# Antibody mutations at an acidic loop of a sugar transporter

An aspartate on a short loop between two strands stands out in this site on the Schaalia PTS sugar transporter subunit IIBC. All structures and binding effects described here are computed, not measured.

Target sequence: MEKEIAQALVDGLGGASNIAEIESCMVRIRVEVHNPLKVNDDALRVGPVIALVRVDEVIQIVAGEASEELAAHMLQLCKAQEENLSSVTAPRHAS

Starting antibody Fv: VH: QVQLKESGPGILQPSQTLSLTCSFSGFSISASGFGASWIRQPSGKGLEWLAHITWKDDETYNPSLKSRLKISKDTSNNQVFLKITSVDTADTATYYCVQYPNYYWGQGTSVTVSS VL: DIVLTQSPGSLAVSLGQRATISCRASESVDIYDLDVLHWYQQKPGQPPKLLIYRATKRASGIPDRFSGSGSRTDFTLTINPVEADDVATYYCQQHVGLRYTFGAGTKLEIK

A model of the two together, with the target as the first chain:
């Protein structure tokens, strides 16, 4: 299931609080993290994941055709975390 | 929070081997993605990269100095080492360890090779 | 190894003006479309301090008067406006192939 795989990827990346950005790029999920030393490479080898590439704080997960859907699910999971934090934490800056 | 501290002999004589230690706290150096470099700077001069080691024990070296350099680590003591053989006065510098990819620098340790 | 050429070697800029420092690489410094080019500030007696990482991103606590631009082989550090506290030497650095080479540095002075 893509949703269960997406949750495992978020957890392996150190949780939603460690994820700064997620995007898909063709056959890859590109994730910028806050602390790359919290990323567990073995935990990311799930489902359709073929390879991992690390470039500084950017983790690239090669998941082929599943990459776009997985990235979308991962983003939804992170946004749900942010909404829960926003309902409890400091108010947003108005522009 | 990562903290790095370099230690070394301070002063040594030409032809000796310089041994440097970088001690890490705040995380394990076996963590996925860990890397560390040694970088030196002679007084009033620029920064010179010497060597790098990763959590997977990949090692890279400055090619102009490679024959004299050895980087290594001891994960049980959370330390990274550099040895420079056959030193001379040109090796007088401040030596820094740097943790990548978090970009943390140690305070540096001064090394003088006196003739 | 990739050679980084900084220009100018030194510059003097009036307070409140713009300073521009160039770093040119002998080969592209991108890894999977990510430029692994960083900028450091160093004041005498201190270790270098990270200003900009991956060409354009400001490190934590760095004021927005510091900015980075460029890609692949041509990069620029801009300081605008220049303040007295910015007197320092600035270095670019790259790490393609796990080889962490530096430019020769640019000294910034207030005129």
């Amino acid at each position: 299931m893509e949703k269960e795989i997406a949750q495992a990827l978020v957890d392996g990346l150190g949780g939603a609080s460690n994820i700064a950005e997620i995007e898909s790029c063709m056959v890859r999920i590109r994730v910028e993290v806050h602390n790359p030393l919290k990323v567990n490479d073995d935990a990311l080898r799930v489902g359709p994941v073929i390879a991992l590439v690390r470039v500084d704080e950017v983790i690239q997960i090669v998941a082929g055709e599943a990459s776009e859907e997985l990235a979308a699910h991962m983003l939804q999971l992170c946004k749900a975390q942010e909404e829960n934090l926003s309902s409890v934490t400091a108010p947003r800056h108005a522009s | 929070q990562v903290q790095l501290k370099e230690s070394g002999p301070g002063i040594l004589q030409p032809s000796q081997t310089l041994s440097l230690t970088c001690s890490f706290s705040g995380f394990s150096i076996s963590a996925s993605g860990f890397g560390a470099s040694w970088i030196r700077q002679p007084s009033g001069k620029g920064l010179e990269w010497l060597a790098h080691i990763t959590w997977k024990d990949d090692e890279t070296y400055n090619p102009s100095l490679k024959s004299r350099l050895k980087i290594s680590k001891d994960t049980s003591n959370n330390q990274v080492f550099l040895k420079i053989t056959s030193v001379d006065t040109a090796d007088t510098a401040t030596y820094y360890c740097v943790q990548y990819p978090n970009y943390y620098w140690g305070q540096g340790t001064s090394v003088t090779v006196s003739s | 190894d990739i050679v980084l050429t900084q220009s100018p070697g030194s510059l003097a800029v009036s307070l409140g003006q713009r300073a521009t420092i160039s770093c040119r690489a002998s080969e592209s410094v991108d890894i999977y479309d990510l430029d692994v080019l960083h900028w450091y500030q160093q004041k005498p007696g201190q270790p270098p301090k990270l200003l900009i990482y991956r060409a354009t991103k400001r490190a934590s606590g760095i004021p927005d008067r510091f900015s980075g631009s460029g890609s692949r082989t041509d990069f620029t550090l801009t300081i605008n406006p220049v303040e007295a506290d910015d007197v320092a030497t600035y270095y670019c650095q790259q790490h393609v192939g796990l080889r962490y080479t530096f430019g020769a540095g640019t000294k910034l002075e207030i005129k």

That aspartate is Asp56. Antibody residues are marked HC (heavy chain) or LC (light chain) and numbered sequentially along each chain; unmarked residues are the target's. Each design is compared with the parent, the best so far.

## LC I31L/Y100W

Q: LC Ile31 rests against Val55, while LC Tyr100 has no lasting target contact. What do leucine and tryptophan do?

A: Predicted affinity increases, making this the parent. Leucine still meets Val55, and tryptophan finds no partner. HC Tyr100 gains a hydrogen bond to the Asp56 backbone and HC Pro101 reaches Leu37, suggesting an indirect benefit.

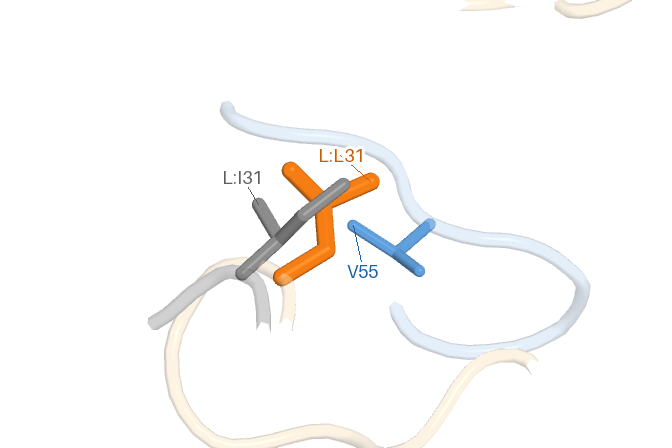
LC I31L beside Val55, with the old side chain gray, the new orange and the target blue. Each close-up shows one of several predicted models, with close polar atoms joined by dashes; the text counts only contacts that most of the models share.

## LC D33Y/K57V

Q: LC Asp33 grazes Arg30, and LC Lys57 forms a salt bridge with Glu32. What if both lose their charges?

A: The predicted effect is strongly negative. No reliable pose emerges, possibly because valine cannot pair with Glu32.

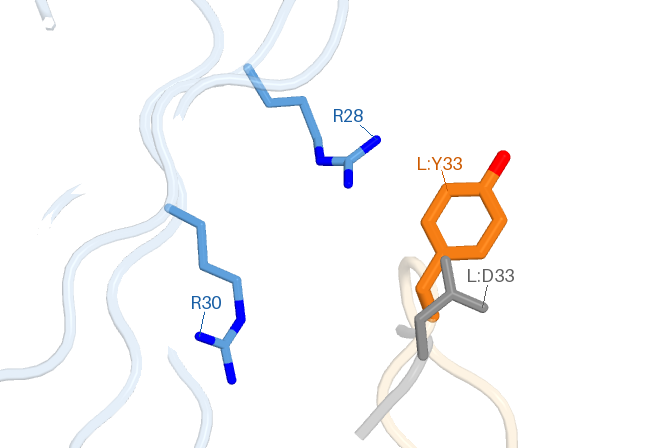
LC D33Y near Arg28 and Arg30.

## HC N102Q and LC Y53W

Q: HC Asn102 skims His34 through Leu37, and LC Tyr53 lies against Glu57. How do larger relatives fare?

A: The design scores below the parent. Glutamine only brushes Asn35 and Leu37. Tryptophan keeps the Glu57 contact, but LC Arg54 stops packing there, perhaps through crowding.

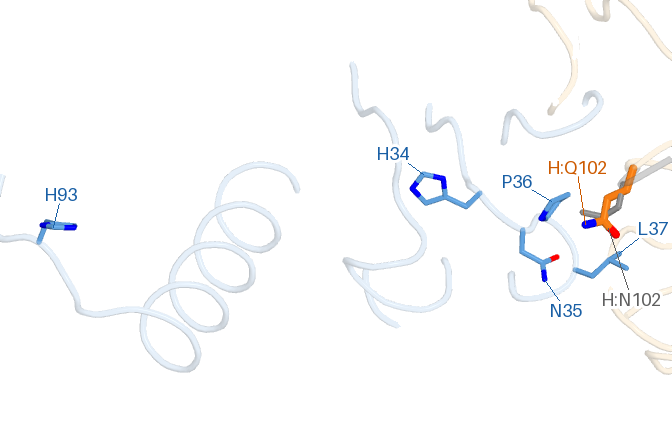
HC N102Q near Asn35, Pro36 and Leu37.

## HC F27L and LC H38N

Q: HC Phe27 leans on Leu37, and LC His38 lightly touches Asp56. What follows from shrinking both?

A: Predicted affinity decreases. Leucine hardly reaches Leu37, asparagine leaves Asp56, and HC Pro101 also loses Leu37. Looser packing is a likely cause.

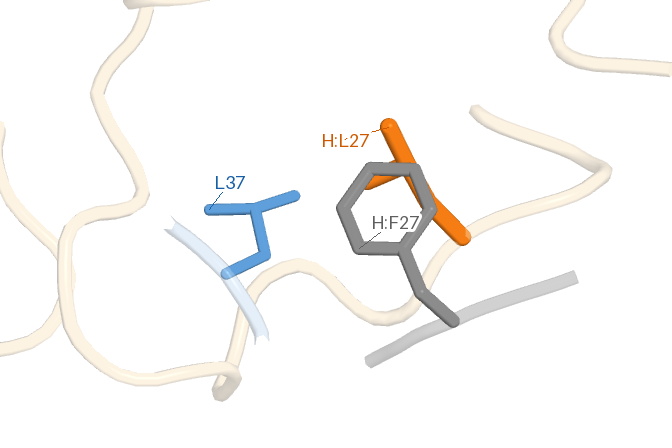
HC F27L beside Leu37.

## HC Y104D and LC H95F

Q: HC Tyr104 has no stable contact, whereas LC His95 hydrogen-bonds to Asp56. What do aspartate and phenylalanine bring?

A: This is a much poorer predicted binder, with no dependable pose. Phenylalanine cannot make that hydrogen bond, and added negative charge may suit the acidic site badly.

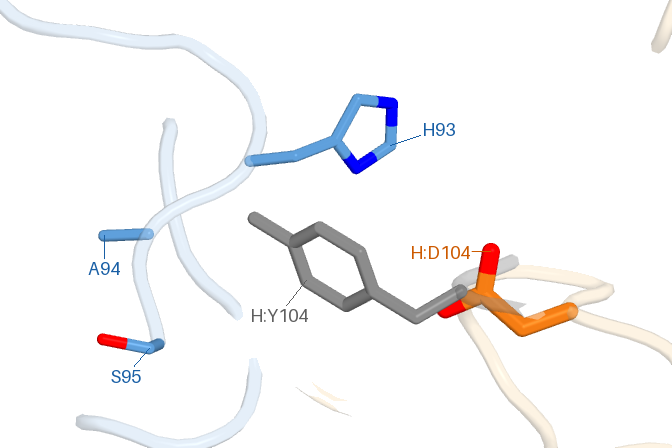
HC Y104D near His93, Ala94 and Ser95.

## HC Y100F and LC K57H

Q: HC Tyr100 hydrogen-bonds to the Asp56 backbone, and LC Lys57 pairs with Glu32. How do phenylalanine and histidine compare?

A: Predicted affinity decreases sharply, and the pose is uncertain. Phenylalanine lacks the hydroxyl and histidine is mostly neutral, so both polar links may be lost.

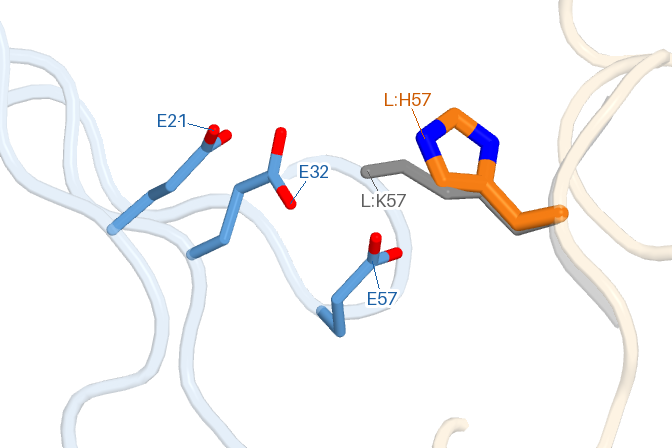
LC K57H, overlaid on the parent's pose, near Glu21, Glu32 and Glu57.

## HC S32F and LC V36A

Q: HC Ser32 sits against Asp41, and LC Val36 grazes Val55 and Asp56. What if the first grows and the second shrinks?

A: The design scores far below the parent. Phenylalanine covers Asn40, Asp41 and Asp42, while alanine loses contact. Burying polar groups under a nonpolar ring may be costly.

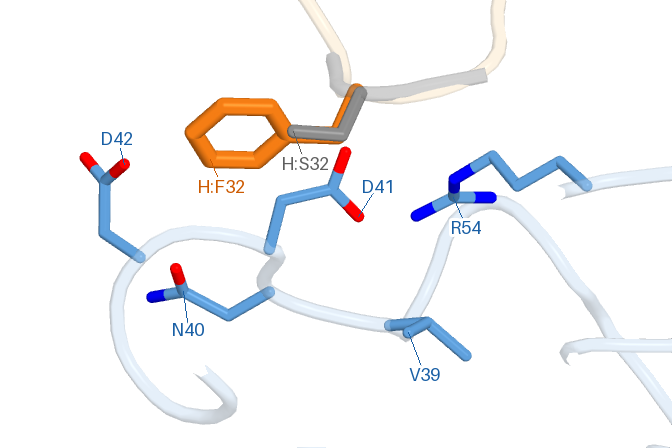
HC S32F near Asn40, Asp41 and Asp42.

## LC Y32F/A59V

Q: LC Tyr32 contacts Val53, and LC Ala59 has no regular partner. What does making both more hydrophobic do?

A: Predicted affinity is essentially unchanged, so the parent stays. Phenylalanine retains Val53, its backbone hydrogen-bonds to Gln60, and LC Asp33 pairs with Arg30. The tyrosine hydroxyl appears dispensable.

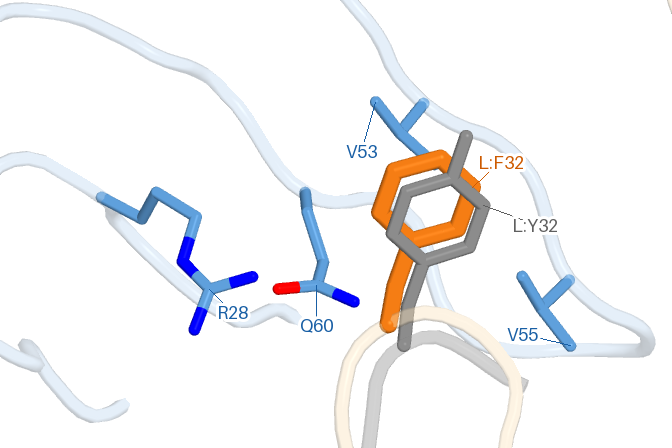
LC Y32F near Val53, Val55 and Gln60.

## LC A59P/S60Y

Q: Neither LC Ala59 nor LC Ser60, in CDR-L2, touches the target consistently. What do proline and tyrosine change?

A: The predicted effect is about neutral, and neither mutation is kept. Both new residues also lack steady contacts, which probably explains it.

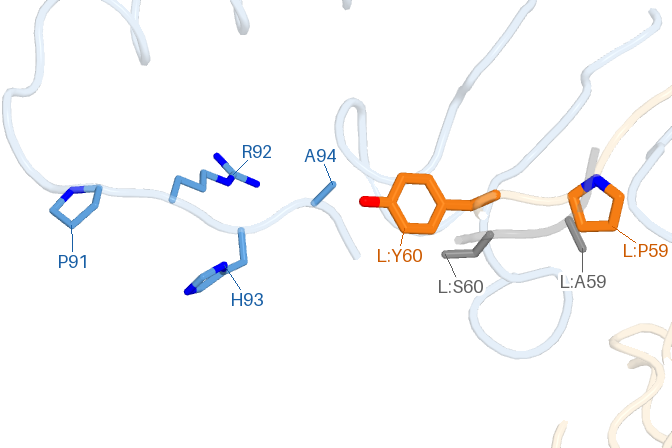
LC A59P/S60Y near Pro91 through Ala94.

## HC F27K/F34W

Q: HC Phe27 packs against Leu37, which HC Phe34 only brushes. How do lysine and tryptophan perform?

A: The design is a poorer predicted binder. Tryptophan settles against Leu37 but lysine does not, suggesting that the added contact cannot replace a hydrophobic residue at HC 27.

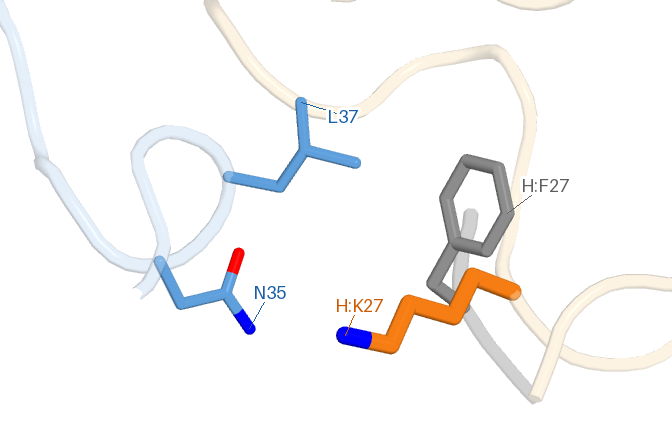
HC F27K near Asn35 and Leu37.

## HC P101A and LC Y32L/R54H

Q: HC Pro101 touches Pro36, Leu37 and Asp56; LC Tyr32 meets Val53; LC Arg54 forms salt bridges with Glu32 and Glu57. What if all three change?

A: Predicted affinity decreases greatly, leaving no trustworthy pose. Losing arginine's charge is a plausible cause, though the mutations cannot be separated.

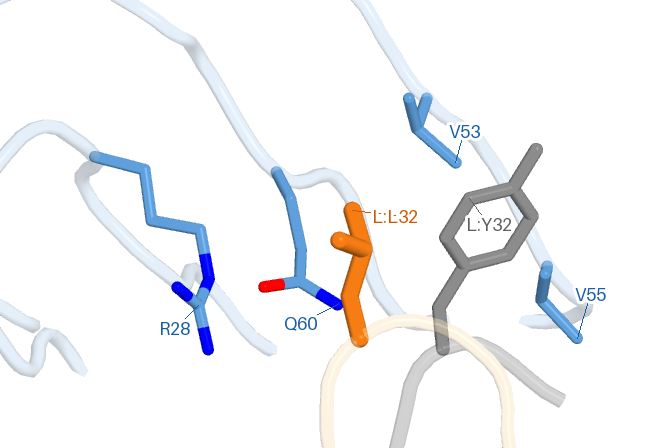
LC Y32L near Val53, Val55 and Gln60.

## LC H38F/Y53A

Q: LC His38 skims Asp56, and the framework residue LC Tyr53 rests on Glu57. What comes of phenylalanine and alanine?

A: The predicted effect is markedly negative. Phenylalanine presses on Asp56, which alanine just reaches. LC Arg54 trades its Glu32 salt bridge for Asp56, and HC Lys56 nears the similarly charged Arg45. This rearranged charge network probably fits less well.

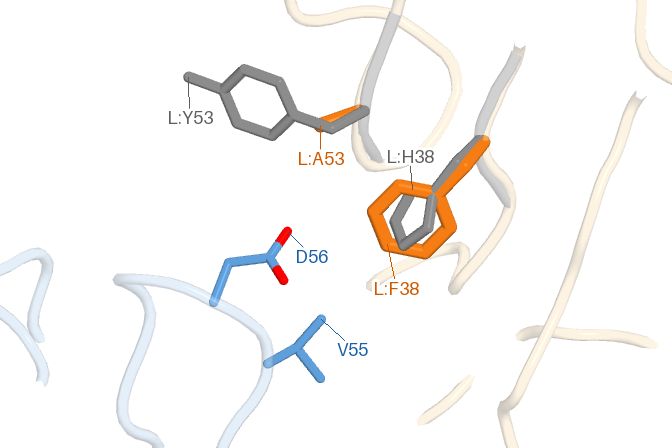
LC H38F/Y53A near Val55 and Asp56, with the parent overlaid on this design's pose.

## HC Y100Q and LC Y53H

Q: HC Tyr100 holds the Asp56 backbone, and LC Tyr53 flanks Glu57. How do other polar residues fare?

A: They score far below the parent. Histidine hydrogen-bonds to Asp56, but glutamine scarcely touches it, and packing at Asp41 and Val55 thins. The new bond apparently cannot offset these losses.

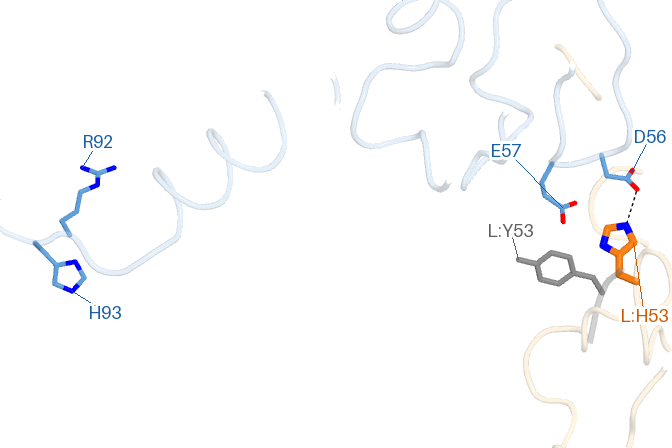
LC Y53H near Asp56, Glu57 and His93.

## HC N102P and LC L34A

Q: HC Asn102 loosely borders His34 through Leu37, while LC Leu34 lies across Val55 and Val58. What do proline and alanine do?

A: The result is a far poorer predicted binder that cannot be placed reliably. Alanine may leave a gap over the valines, and proline may distort CDR-H3.

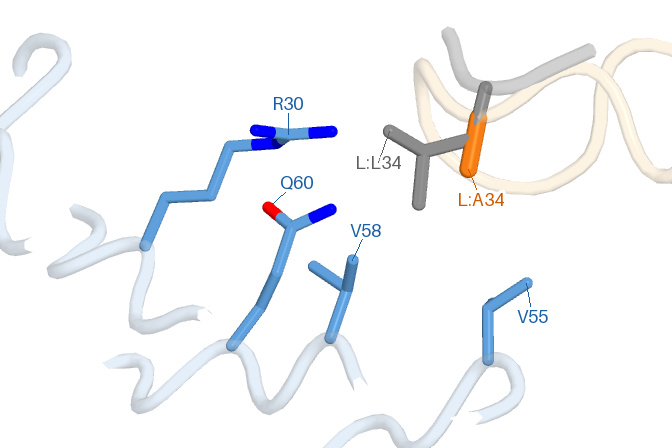
LC L34A near Val55 and Val58.

## HC S32D/D58E/N102L

Q: HC Ser32 meets Asp41, HC Asp58 has no steady partner, and HC Asn102 grazes His34 through Leu37. What happens with aspartate, glutamate and leucine?

A: The predicted effect is positive, and this becomes the parent. Leucine packs against Pro36, aspartate hydrogen-bonds to the Asp41 backbone, and glutamate stays unengaged. HC Trp55 also reaches the target's Arg54. These gains may outweigh repulsion between HC Asp32 and Asp41.

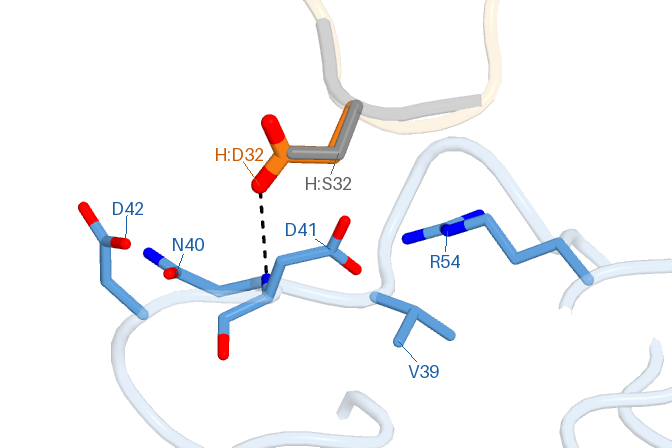
HC S32D near the target's Asp41, Asp42 and Arg54.

## HC F27N and LC H38N/R54L

Q: HC Phe27 contacts Leu37, LC His38 brushes Asp56, and LC Arg54 bridges Glu32 and Glu57. What do two asparagines and a leucine yield?

A: Predicted affinity decreases steeply. The pose shifts, leucine lands on Val62, neither asparagine holds a contact, and LC His95 loses its bond to Asp56. Arginine's salt bridges probably help position the antibody.

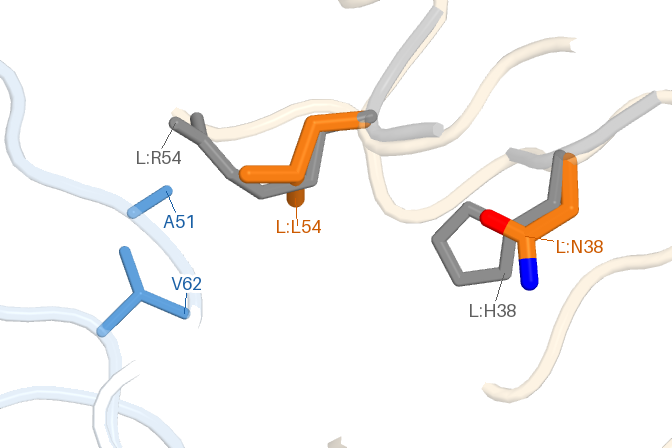
LC H38N/R54L with Ala51 and Val62, the parent overlaid on this design's pose.

## HC F27I and LC L31Q

Q: HC Phe27 lies against Leu37, and LC Leu31 against Val55. How do isoleucine and glutamine compare?

A: The design scores above the parent and replaces it. Isoleucine keeps the Leu37 packing, glutamine only grazes Val55, and HC Ala31 loses Leu37. These contacts do not explain the gain.

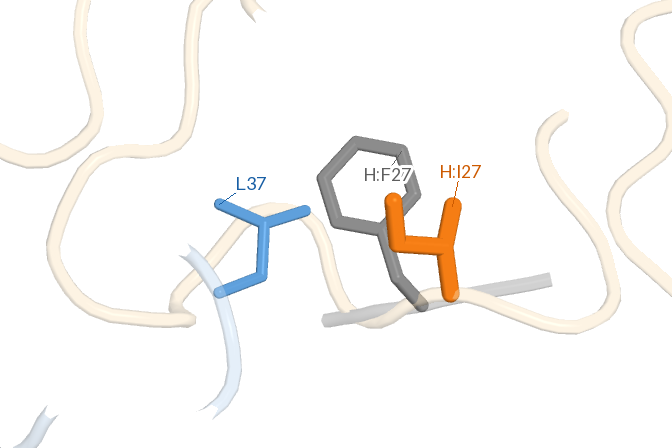
HC F27I beside Leu37.

## What this target wants

The best design carries HC F27I/S32D/D58E/N102L and LC I31Q/Y100W. It is a far better predicted binder than the starting antibody, with a confidently modelled interface.

Final sequence: VH: QVQLKESGPGILQPSQTLSLTCSFSGISISADGFGASWIRQPSGKGLEWLAHITWKDEETYNPSLKSRLKISKDTSNNQVFLKITSVDTADTATYYCVQYPLYYWGQGTSVTVSS VL: DIVLTQSPGSLAVSLGQRATISCRASESVDQYDLDVLHWYQQKPGQPPKLLIYRATKRASGIPDRFSGSGSRTDFTLTINPVEADDVATYYCQQHVGLRWTFGAGTKLEIK

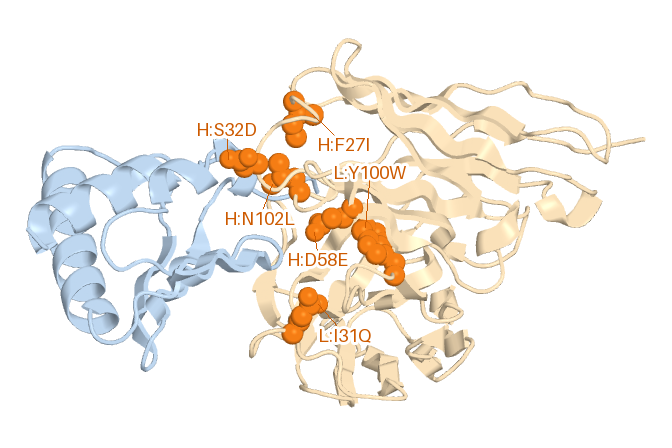
The final complex, target pale blue and antibody pale orange, with side chains changed from the start as orange spheres.

The predictions favor hydrogen-bond donors around Asp56: HC Tyr100, HC Tyr103, LC His38 and LC His95. Beside them, the positive LC Arg54 pairs with Glu32 and Glu57, LC Lys57 adds a bridge to Glu32, and LC Tyr53 rests on Glu57.

Hydrophobic side chains are favored on either flank. HC Ile27, HC Pro101 and HC Leu102 cover the Pro36 and Leu37 patch, while LC Leu34 and an aromatic ring at LC 32 cover Val53, Val55 and Val58. A small polar residue at HC 32 appears to suit Asp41.

Because mutations come in groups, single-position lessons remain inferences. The predictions argue against removing the CDR-L2 positive charges or the donors around Asp56, replacing LC Tyr53, making HC 27 polar, or putting a bulky ring at HC 32.